Varying a two-helix minibinder against a ubiquinone-binding protein

A leucine on a strand near the target's N terminus sits in the middle of this site, between the two helices of a 65-residue minibinder. The target is a ubiquinone-binding protein from a Chromatiales bacterium, possibly just one domain of it. Every structure and binding outcome here comes from computation, not from experiment.

Target sequence: MRVVNRNALVPYSAEAMYRLVDNVESYPEFLPWCAAAELISRDTDELVAGLTIGYGALNSQFTTRNKLKPPEQMTMELLDGPFSSLEGVWSFGQVGEQGCEVKLHVEFEFSSAVQDALFGGTFELICNELIDAFIRRAHDLYG

Starting binder sequence: QKESFYEEIRKFNRLYDELREAVRLANLSGGDDDDEDLYEYLDYYFELIKQEFAEFLEKYRRERQ

Modelled complex:
Amino acid sequence: MRVVNRNALVPYSAEAMYRLVDNVESYPEFLPWCAAAELISRDTDELVAGLTIGYGALNSQFTTRNKLKPPEQMTMELLDGPFSSLEGVWSFGQVGEQGCEVKLHVEFEFSSAVQDALFGGTFELICNELIDAFIRRAHDLYG
Amino acid sequence: QKESFYEEIRKFNRLYDELREAVRLANLSGGDDDDEDLYEYLDYYFELIKQEFAEFLEKYRRERQ
């Protein structure tokens, strides 16, 4: 089991940051590891998305069901992919009128020891850098 | 102007990250009977940093108007 926890204070509202994370189809525009993103379905309180990773030797696709509690929280749970488990939580806490505390928690385990040996550290790095990529995107769009 | 603004935000985040590292180190040391007090102190400090950040953002907004 690998675990990622990241936090950041940003000068954009919780709603602004939530909207960036919610726009899954834009991920290939600014996430270097993300070769493709497909919005499979969207409802009021959930979406299903397929993401394709292309990063070094790691080339894989996975599908998540994301539970939506805008603008405060989005959870991601695995529907399909090379993981025995994958869970994520984005949290957006409003700070004053203009700012936000962004939190990311990810837990994952690859289905096989071979996949973990080959790709576990790489995917952990990808998840650790995820919040930084979204912050840079926020600066580009809102700054 | 904008460079100074983002530099201050980076300072807030450095302080926030230092506090998170302190929590990580405390957890690795295997805390004991005063763990509850330590976490209450750390929670207070996290809230204080967020409050100062909110005030900084409001001051910046006012000065630009």

That leucine is target L9, flanked by N7 on the same strand and P11 in the following loop. Nearby, the target presents V95 and E101 on strands, Q98 in a loop and H139 on a helix. Binder helix 1 runs from target H139 past P11 and L9 to N7, while helix 2 reaches across L9 to V95, Q98 and E101. Mutations always refer to the binder, and each variant is built on and compared with the best design so far, initially the starting sequence.

The first variant is Y16H+R20Q+R61S. In helix 1, Y16 lies against target N7, L9 and E101 and hydrogen-bonds to E101, while R20 hydrogen-bonds to N7. In helix 2, R61 rests on target Q98. Predicted binding is about the same, and the starting design stays. H16 keeps the tyrosine's partners and adds a hydrogen bond to N7, Q20 touches N7 without bonding, and S61 only grazes Q98. Histidine, also a polar ring, may cover much of the tyrosine's role here.

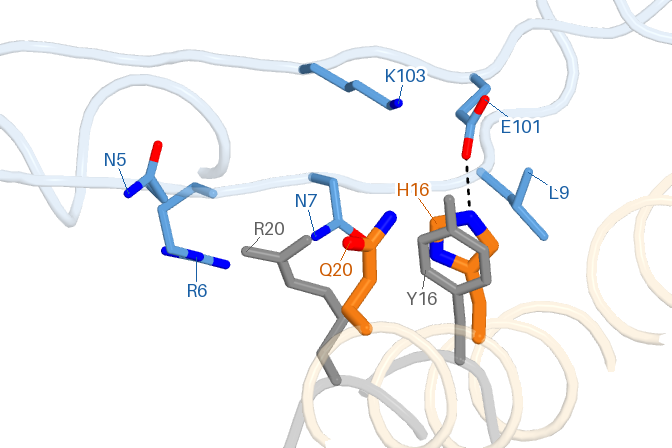
Y16H and R20Q near target N7, L9 and E101, with old side chains in gray, new ones in orange and target residues in blue. In every panel, a dashed line is a polar contact in that particular model; a bond that most other predictions lack is treated as absent in the text.

Y16Q+D17R+F53R replaces Y16, its neighbor D17, which just brushes target N7, and F53, which extends from helix 2 onto target L9 and V10. This variant is predicted to bind much more weakly, and no reliable complex emerges. A charged arginine is a poor match for two hydrophobic residues, though losing the Y16 ring could also contribute.

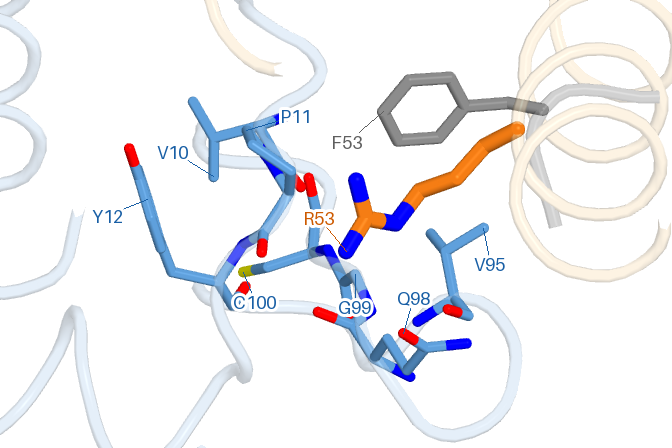
F53R laid onto the earlier design's pose, near target V10, P11 and V95.

Y16E+F53Y+A54K changes the same two aromatic residues, both touching target L9, along with A54, which sits against target V95. The prediction is far weaker binding, with the binder's placement uncertain. Glutamate at 16 would face the like charge of target E101, and the added hydroxyl and long lysine may fit the hydrophobic patch poorly.

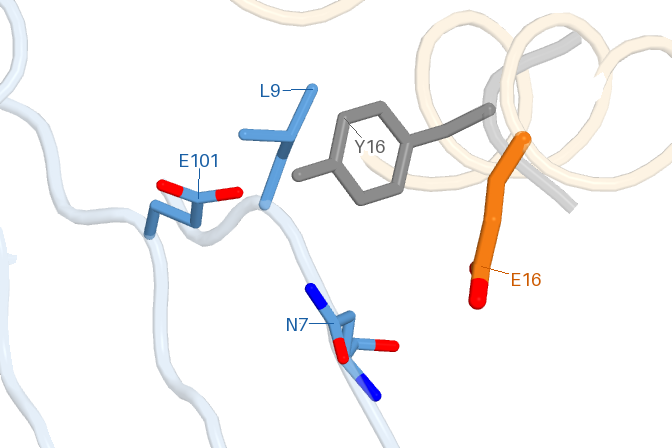
Y16E laid onto the earlier design's pose, beside target N7, L9 and E101.

In I9T+K50E+A54R, binder I9 starts against target P11 and A54 against V95, while K50 lies along target L9 and V95 and forms a salt bridge with E101. The variant is predicted to bind far more weakly and has no dependable docked structure. Reversing the charge at 50 probably turns attraction into repulsion, but the other mutations also disturb nonpolar contacts.

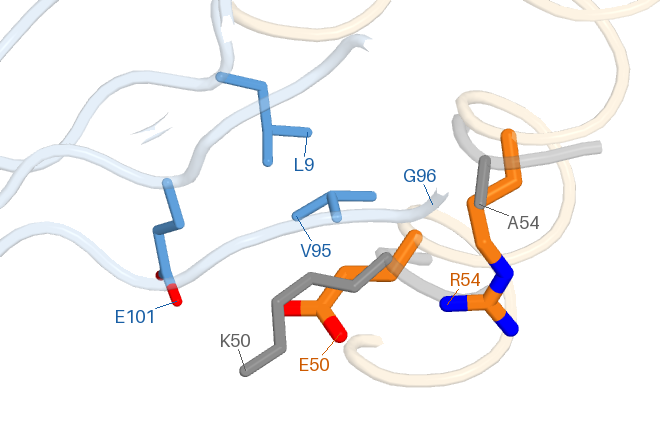
K50E and A54R with target L9, V95, G96 and E101.

N13R+A54K+R61K alters N13 of helix 1, which hydrogen-bonds to the backbone of target L9, plus the residues touching target V95 and Q98. Much weaker binding is predicted. R13 gives up the backbone bond, reaching target A8 and I135 and forming a salt bridge with D132. K54 shifts to target G96, K61 stays on Q98, and binder K50 loses V95. The new charge pairing apparently cannot make up for the contacts lost along the strands.

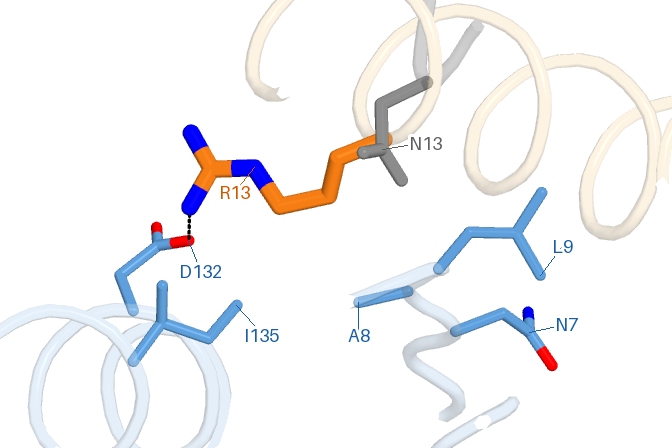
N13R among target A8, L9, D132 and I135.

Next is F12Q+F53M+R61L. Binder F12 only skims target L9, F53 covers L9 and V10, and R61 meets Q98. The design is predicted to bind much more weakly, and its position on the target is unresolved. Flexible methionine may be a poor substitute for the flat ring, and removing F12 could loosen the binder's own helix packing.

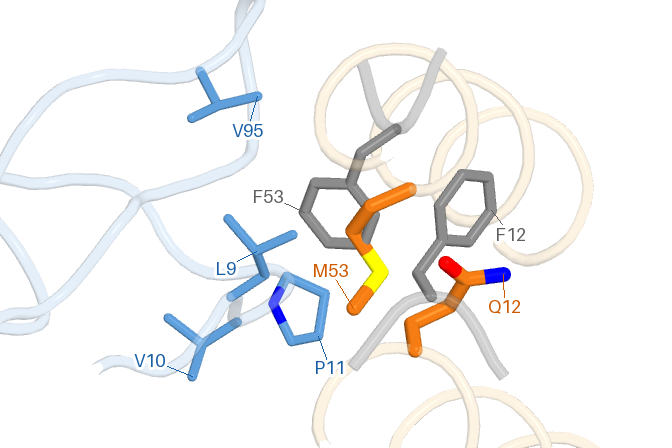
F53M and F12Q near target L9, V10, P11 and V95.

I9Q+R20K+F53L changes the residues that contact target P11, N7 and the L9/V10 pair, respectively. Predicted binding is far weaker, without a trustworthy arrangement of the two chains. Arginine, tyrosine, methionine and leucine at 53 have all accompanied this result, which suggests a need for phenylalanine's shape, although none is tested alone. Polar Q9 may also suit the proline poorly.

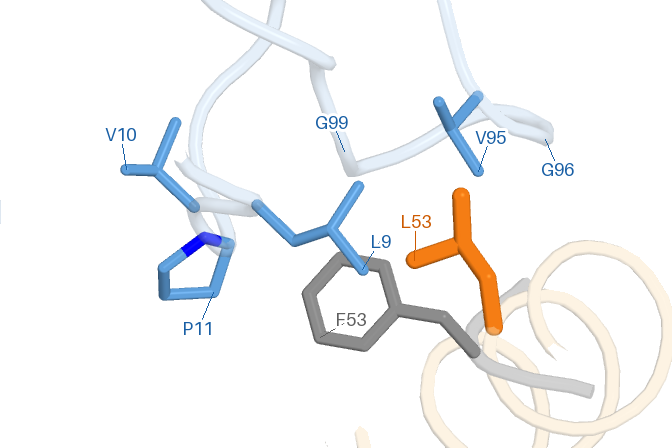
F53L laid onto the earlier design's pose, near target L9, V10, P11 and V95.

N13W+Y16L+R20Y rewrites the face of helix 1 that hydrogen-bonds to the target's L9 backbone, E101 and N7. This variant is predicted to bind much more weakly, with no convincing complex. Bulky tryptophan is unlikely to reproduce asparagine's backbone bond, and leucine cannot bond to E101, so extra hydrophobic surface seems a poor trade for these polar contacts.

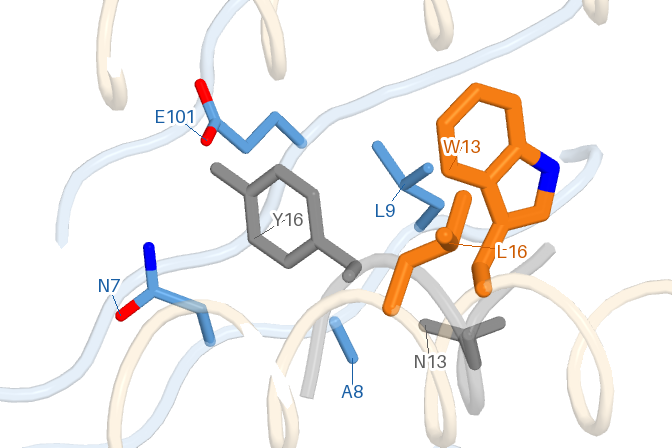
N13W and Y16L laid onto the earlier design's pose, with target N7, A8, L9 and E101.

E3R+D17N+R20L also stays within helix 1. E3 has no lasting target contact, D17 brushes target N7, and R20 hydrogen-bonds to it. The variant is predicted to bind more tightly and becomes the best design so far, carrying all three mutations forward. R3 remains off the interface, N17 still only brushes N7, and L20 leans on N7 without a hydrogen bond, while binder K50 loses touch with target L9. These contacts do not explain the gain, but they suggest the R20 bond is dispensable.

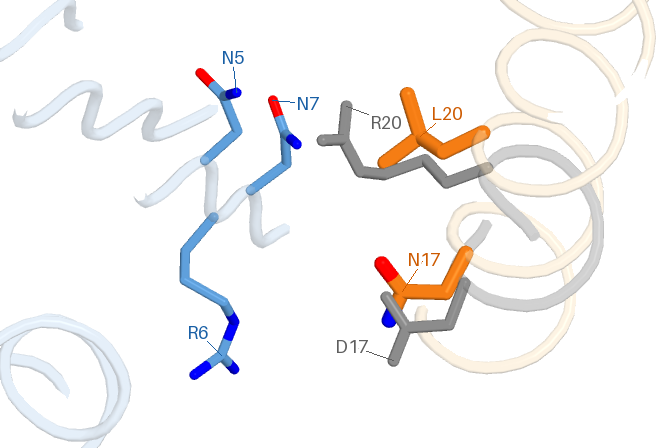
R20L and D17N beside target N5, R6 and N7.

Y45E+F46V+E58D moves to helix 2. Y45 and F46 make no steady contact with the target, while E58 hydrogen-bonds to target Q98 but lies near the like charge of E97. Tighter binding is predicted, so these mutations join the best design so far. E45 and V46 stay off the interface, and the shorter D58 barely reaches Q98 and is clear of E97. Binder N17 gains a hydrogen bond to the target's N7 backbone, and Y6 loses its bond to target Y12. Less repulsion and the new backbone bond may both help, though no single mutation can be credited.

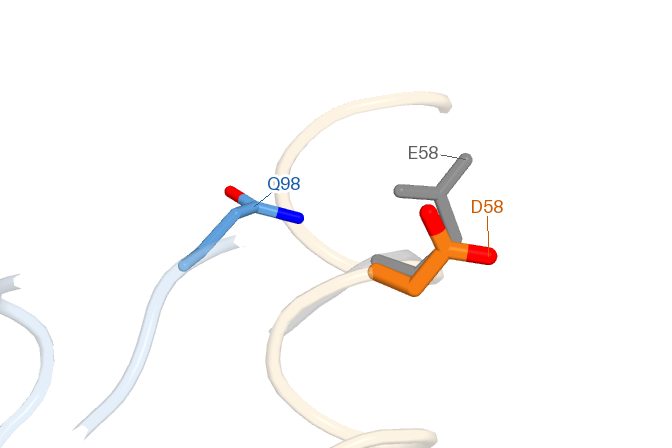
E58D next to target Q98.

Y6M+Y16E+R24Q replaces Y6, which rests on target H139, Y16, which now spans target N7, A8, L9 and E101, and R24, which lies outside the interface. It is predicted to bind more weakly. M6 keeps the H139 contact. E16 hydrogen-bonds to N7 but sits close to the negative E101, and binder N17 trades its backbone bond for another bond to N7. Charge repulsion is a likely cost.

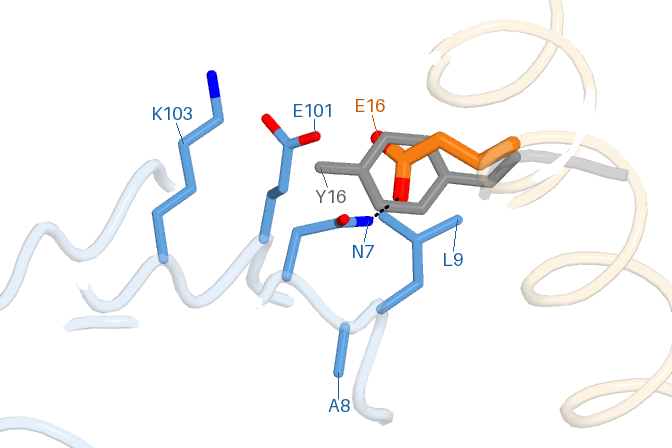
Y16E with target N7, A8, L9, E101 and K103.

Y16E+E21D+R61A combines the same tyrosine replacement with changes at E21, away from the target, and R61, which now hydrogen-bonds to target Q98. The prediction is weaker binding. E16 touches L9 but again faces E101, A61 hardly reaches Q98, and binder N17 loses its backbone bond. The recurring pair of acids points to a mismatch at 16, possibly compounded by the lost Q98 bond.

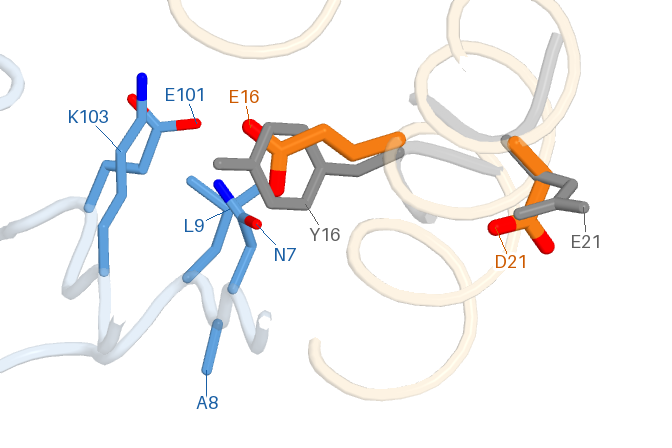
Y16E and E21D, shown with target N7, L9, E101 and K103.

Y6F+Y16H+A54Q alters the residues on target H139, on the N7-to-L9 strand and E101, and on V95. The variant is predicted to bind more weakly. F6 retains H139, and H16 keeps its E101 bond but no longer covers N7 or A8. Q54 moves to target G96, and the binder's N17 backbone bond disappears. Since histidine was tolerated earlier, the larger residue at 54 is a plausible cause, though H16 may fit this background less well.

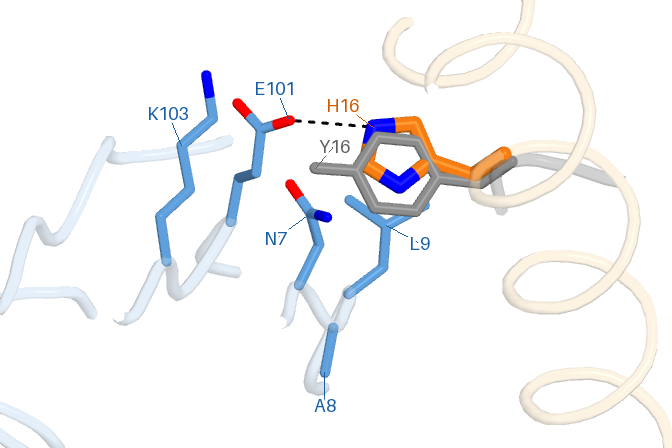
Y16H beside target N7, A8, L9 and E101.

E18A+E21D+L48K changes two residues in helix 1 and one in helix 2, none in steady contact with the target. Predicted binding is essentially unchanged, and the mutations are not kept. The new side chains also stay off the interface, which suggests E21D contributed little to the earlier loss with Y16E and R61A.

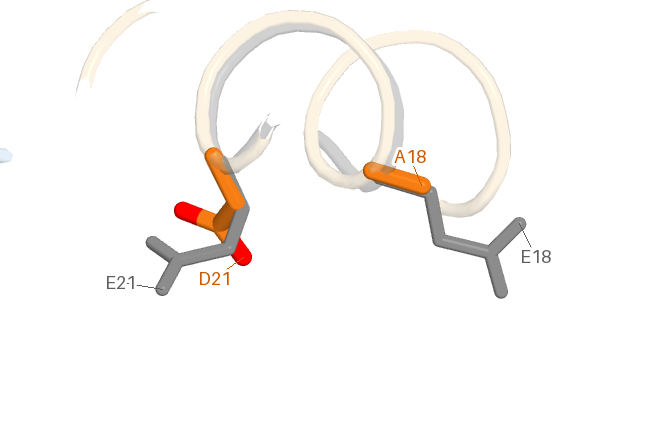
E18A and E21D, with no target residue close enough to draw.

N27K+D32S+K59Q involves helix 1, the connecting loop and helix 2, all at positions without lasting target contacts. The variant is predicted to bind about as tightly as the best design so far, which stays. The replacements find no target partners, and although binder Y6 regains its bond to target Y12, that bond seems to matter little.

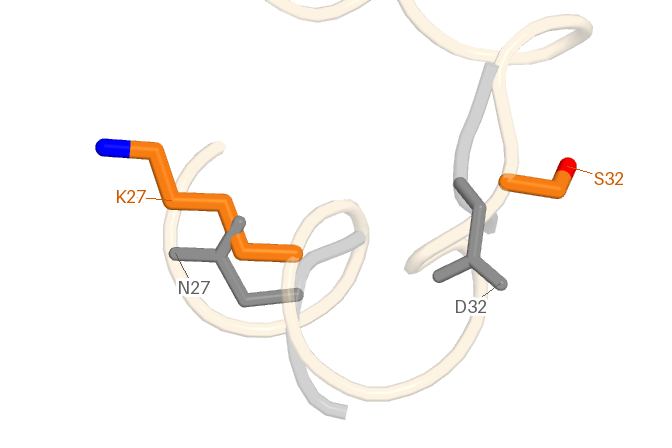
N27K and D32S, with no target residue near enough to show.

In F5I+Y16M+L57F, F5 starts on target P11 and Y16 bonds to E101, while L57 of helix 2 touches P11 and Q98 and shares a backbone hydrogen bond with Q98. The design is predicted to bind far more weakly. I5 loses steady contact, M16 covers N7 through L9 but loses E101, and F57 keeps only P11. Binder D58 also comes near target E97. Giving up contacts on both sides of the site probably accounts for the large drop.

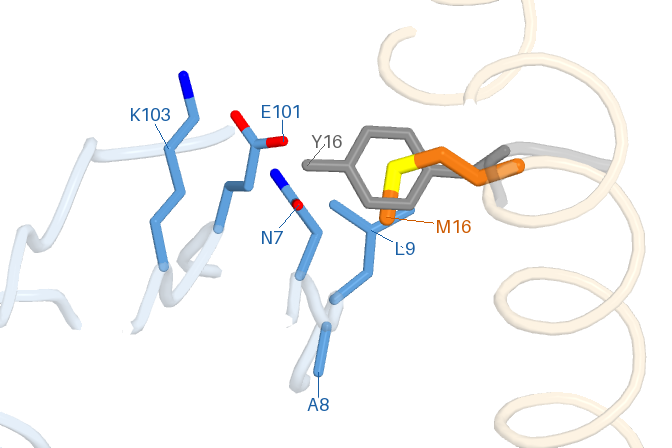
Y16M near target N7, A8, L9 and E101.

I49M+L57A+R61K changes I49, which skims target L9, and the L57/R61 pair that holds target Q98. Weaker binding is predicted. M49 still only skims L9. A57 touches P11 and Q98 and K61 touches Q98, but neither retains its hydrogen bond. Binder Y16 loses N7 and A8, while F5 and Y6 gain contacts around the target's helix. A looser hold on the Q98 loop may let the binder shift.

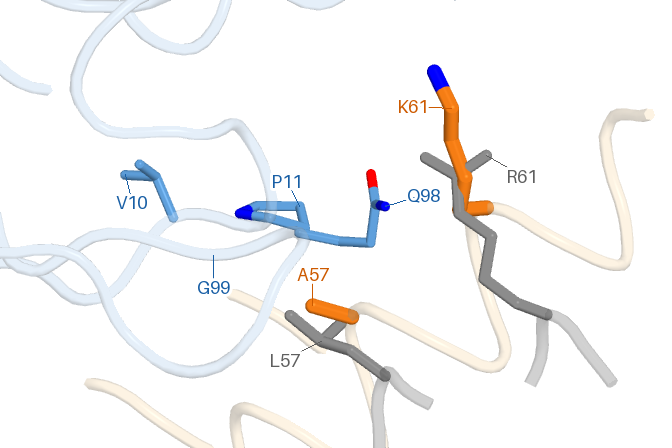
L57A and R61K with target V10, P11, Q98 and G99.

The best design overall carries E3R+D17N+R20L+Y45E+F46V+E58D. It is predicted to bind more tightly than the starting design, with a confidently modelled interface.

Final binder sequence: QKRSFYEEIRKFNRLYNELLEAVRLANLSGGDDDDEDLYEYLDYEVELIKQEFAEFLDKYRRERQ

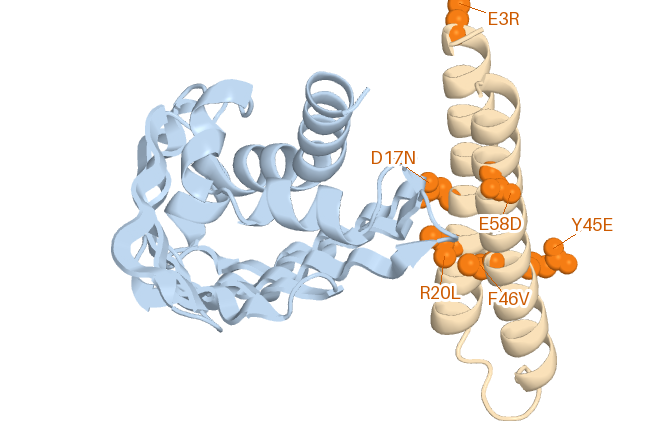
The final complex, with the target in pale blue, the binder in pale orange and side chains that differ from the start as orange spheres.

Because the mutations come in groups, preferences at individual positions remain inferences. The predictions favor a fitted hydrophobic center: binder F53 over target L9 and V10, F5, I9 and L57 around target P11, and a small A54 against target V95, with Y6 resting on H139 at the edge. Around that center they favor asparagines at 13 and 17 to bond with the target backbone at L9 and N7. Target E101 is best served by a hydrogen-bonding ring at 16, preferably tyrosine, and a positive K50. Leucine at 20 is enough beside target N7, and L57 and R61 hold the Q98 loop, although one variant tolerates serine at 61. The predictions disfavor acids facing target E101 or crowding E97, large side chains at 13 and 54, polar replacements for I9, and every substitution tried for F53 or L57.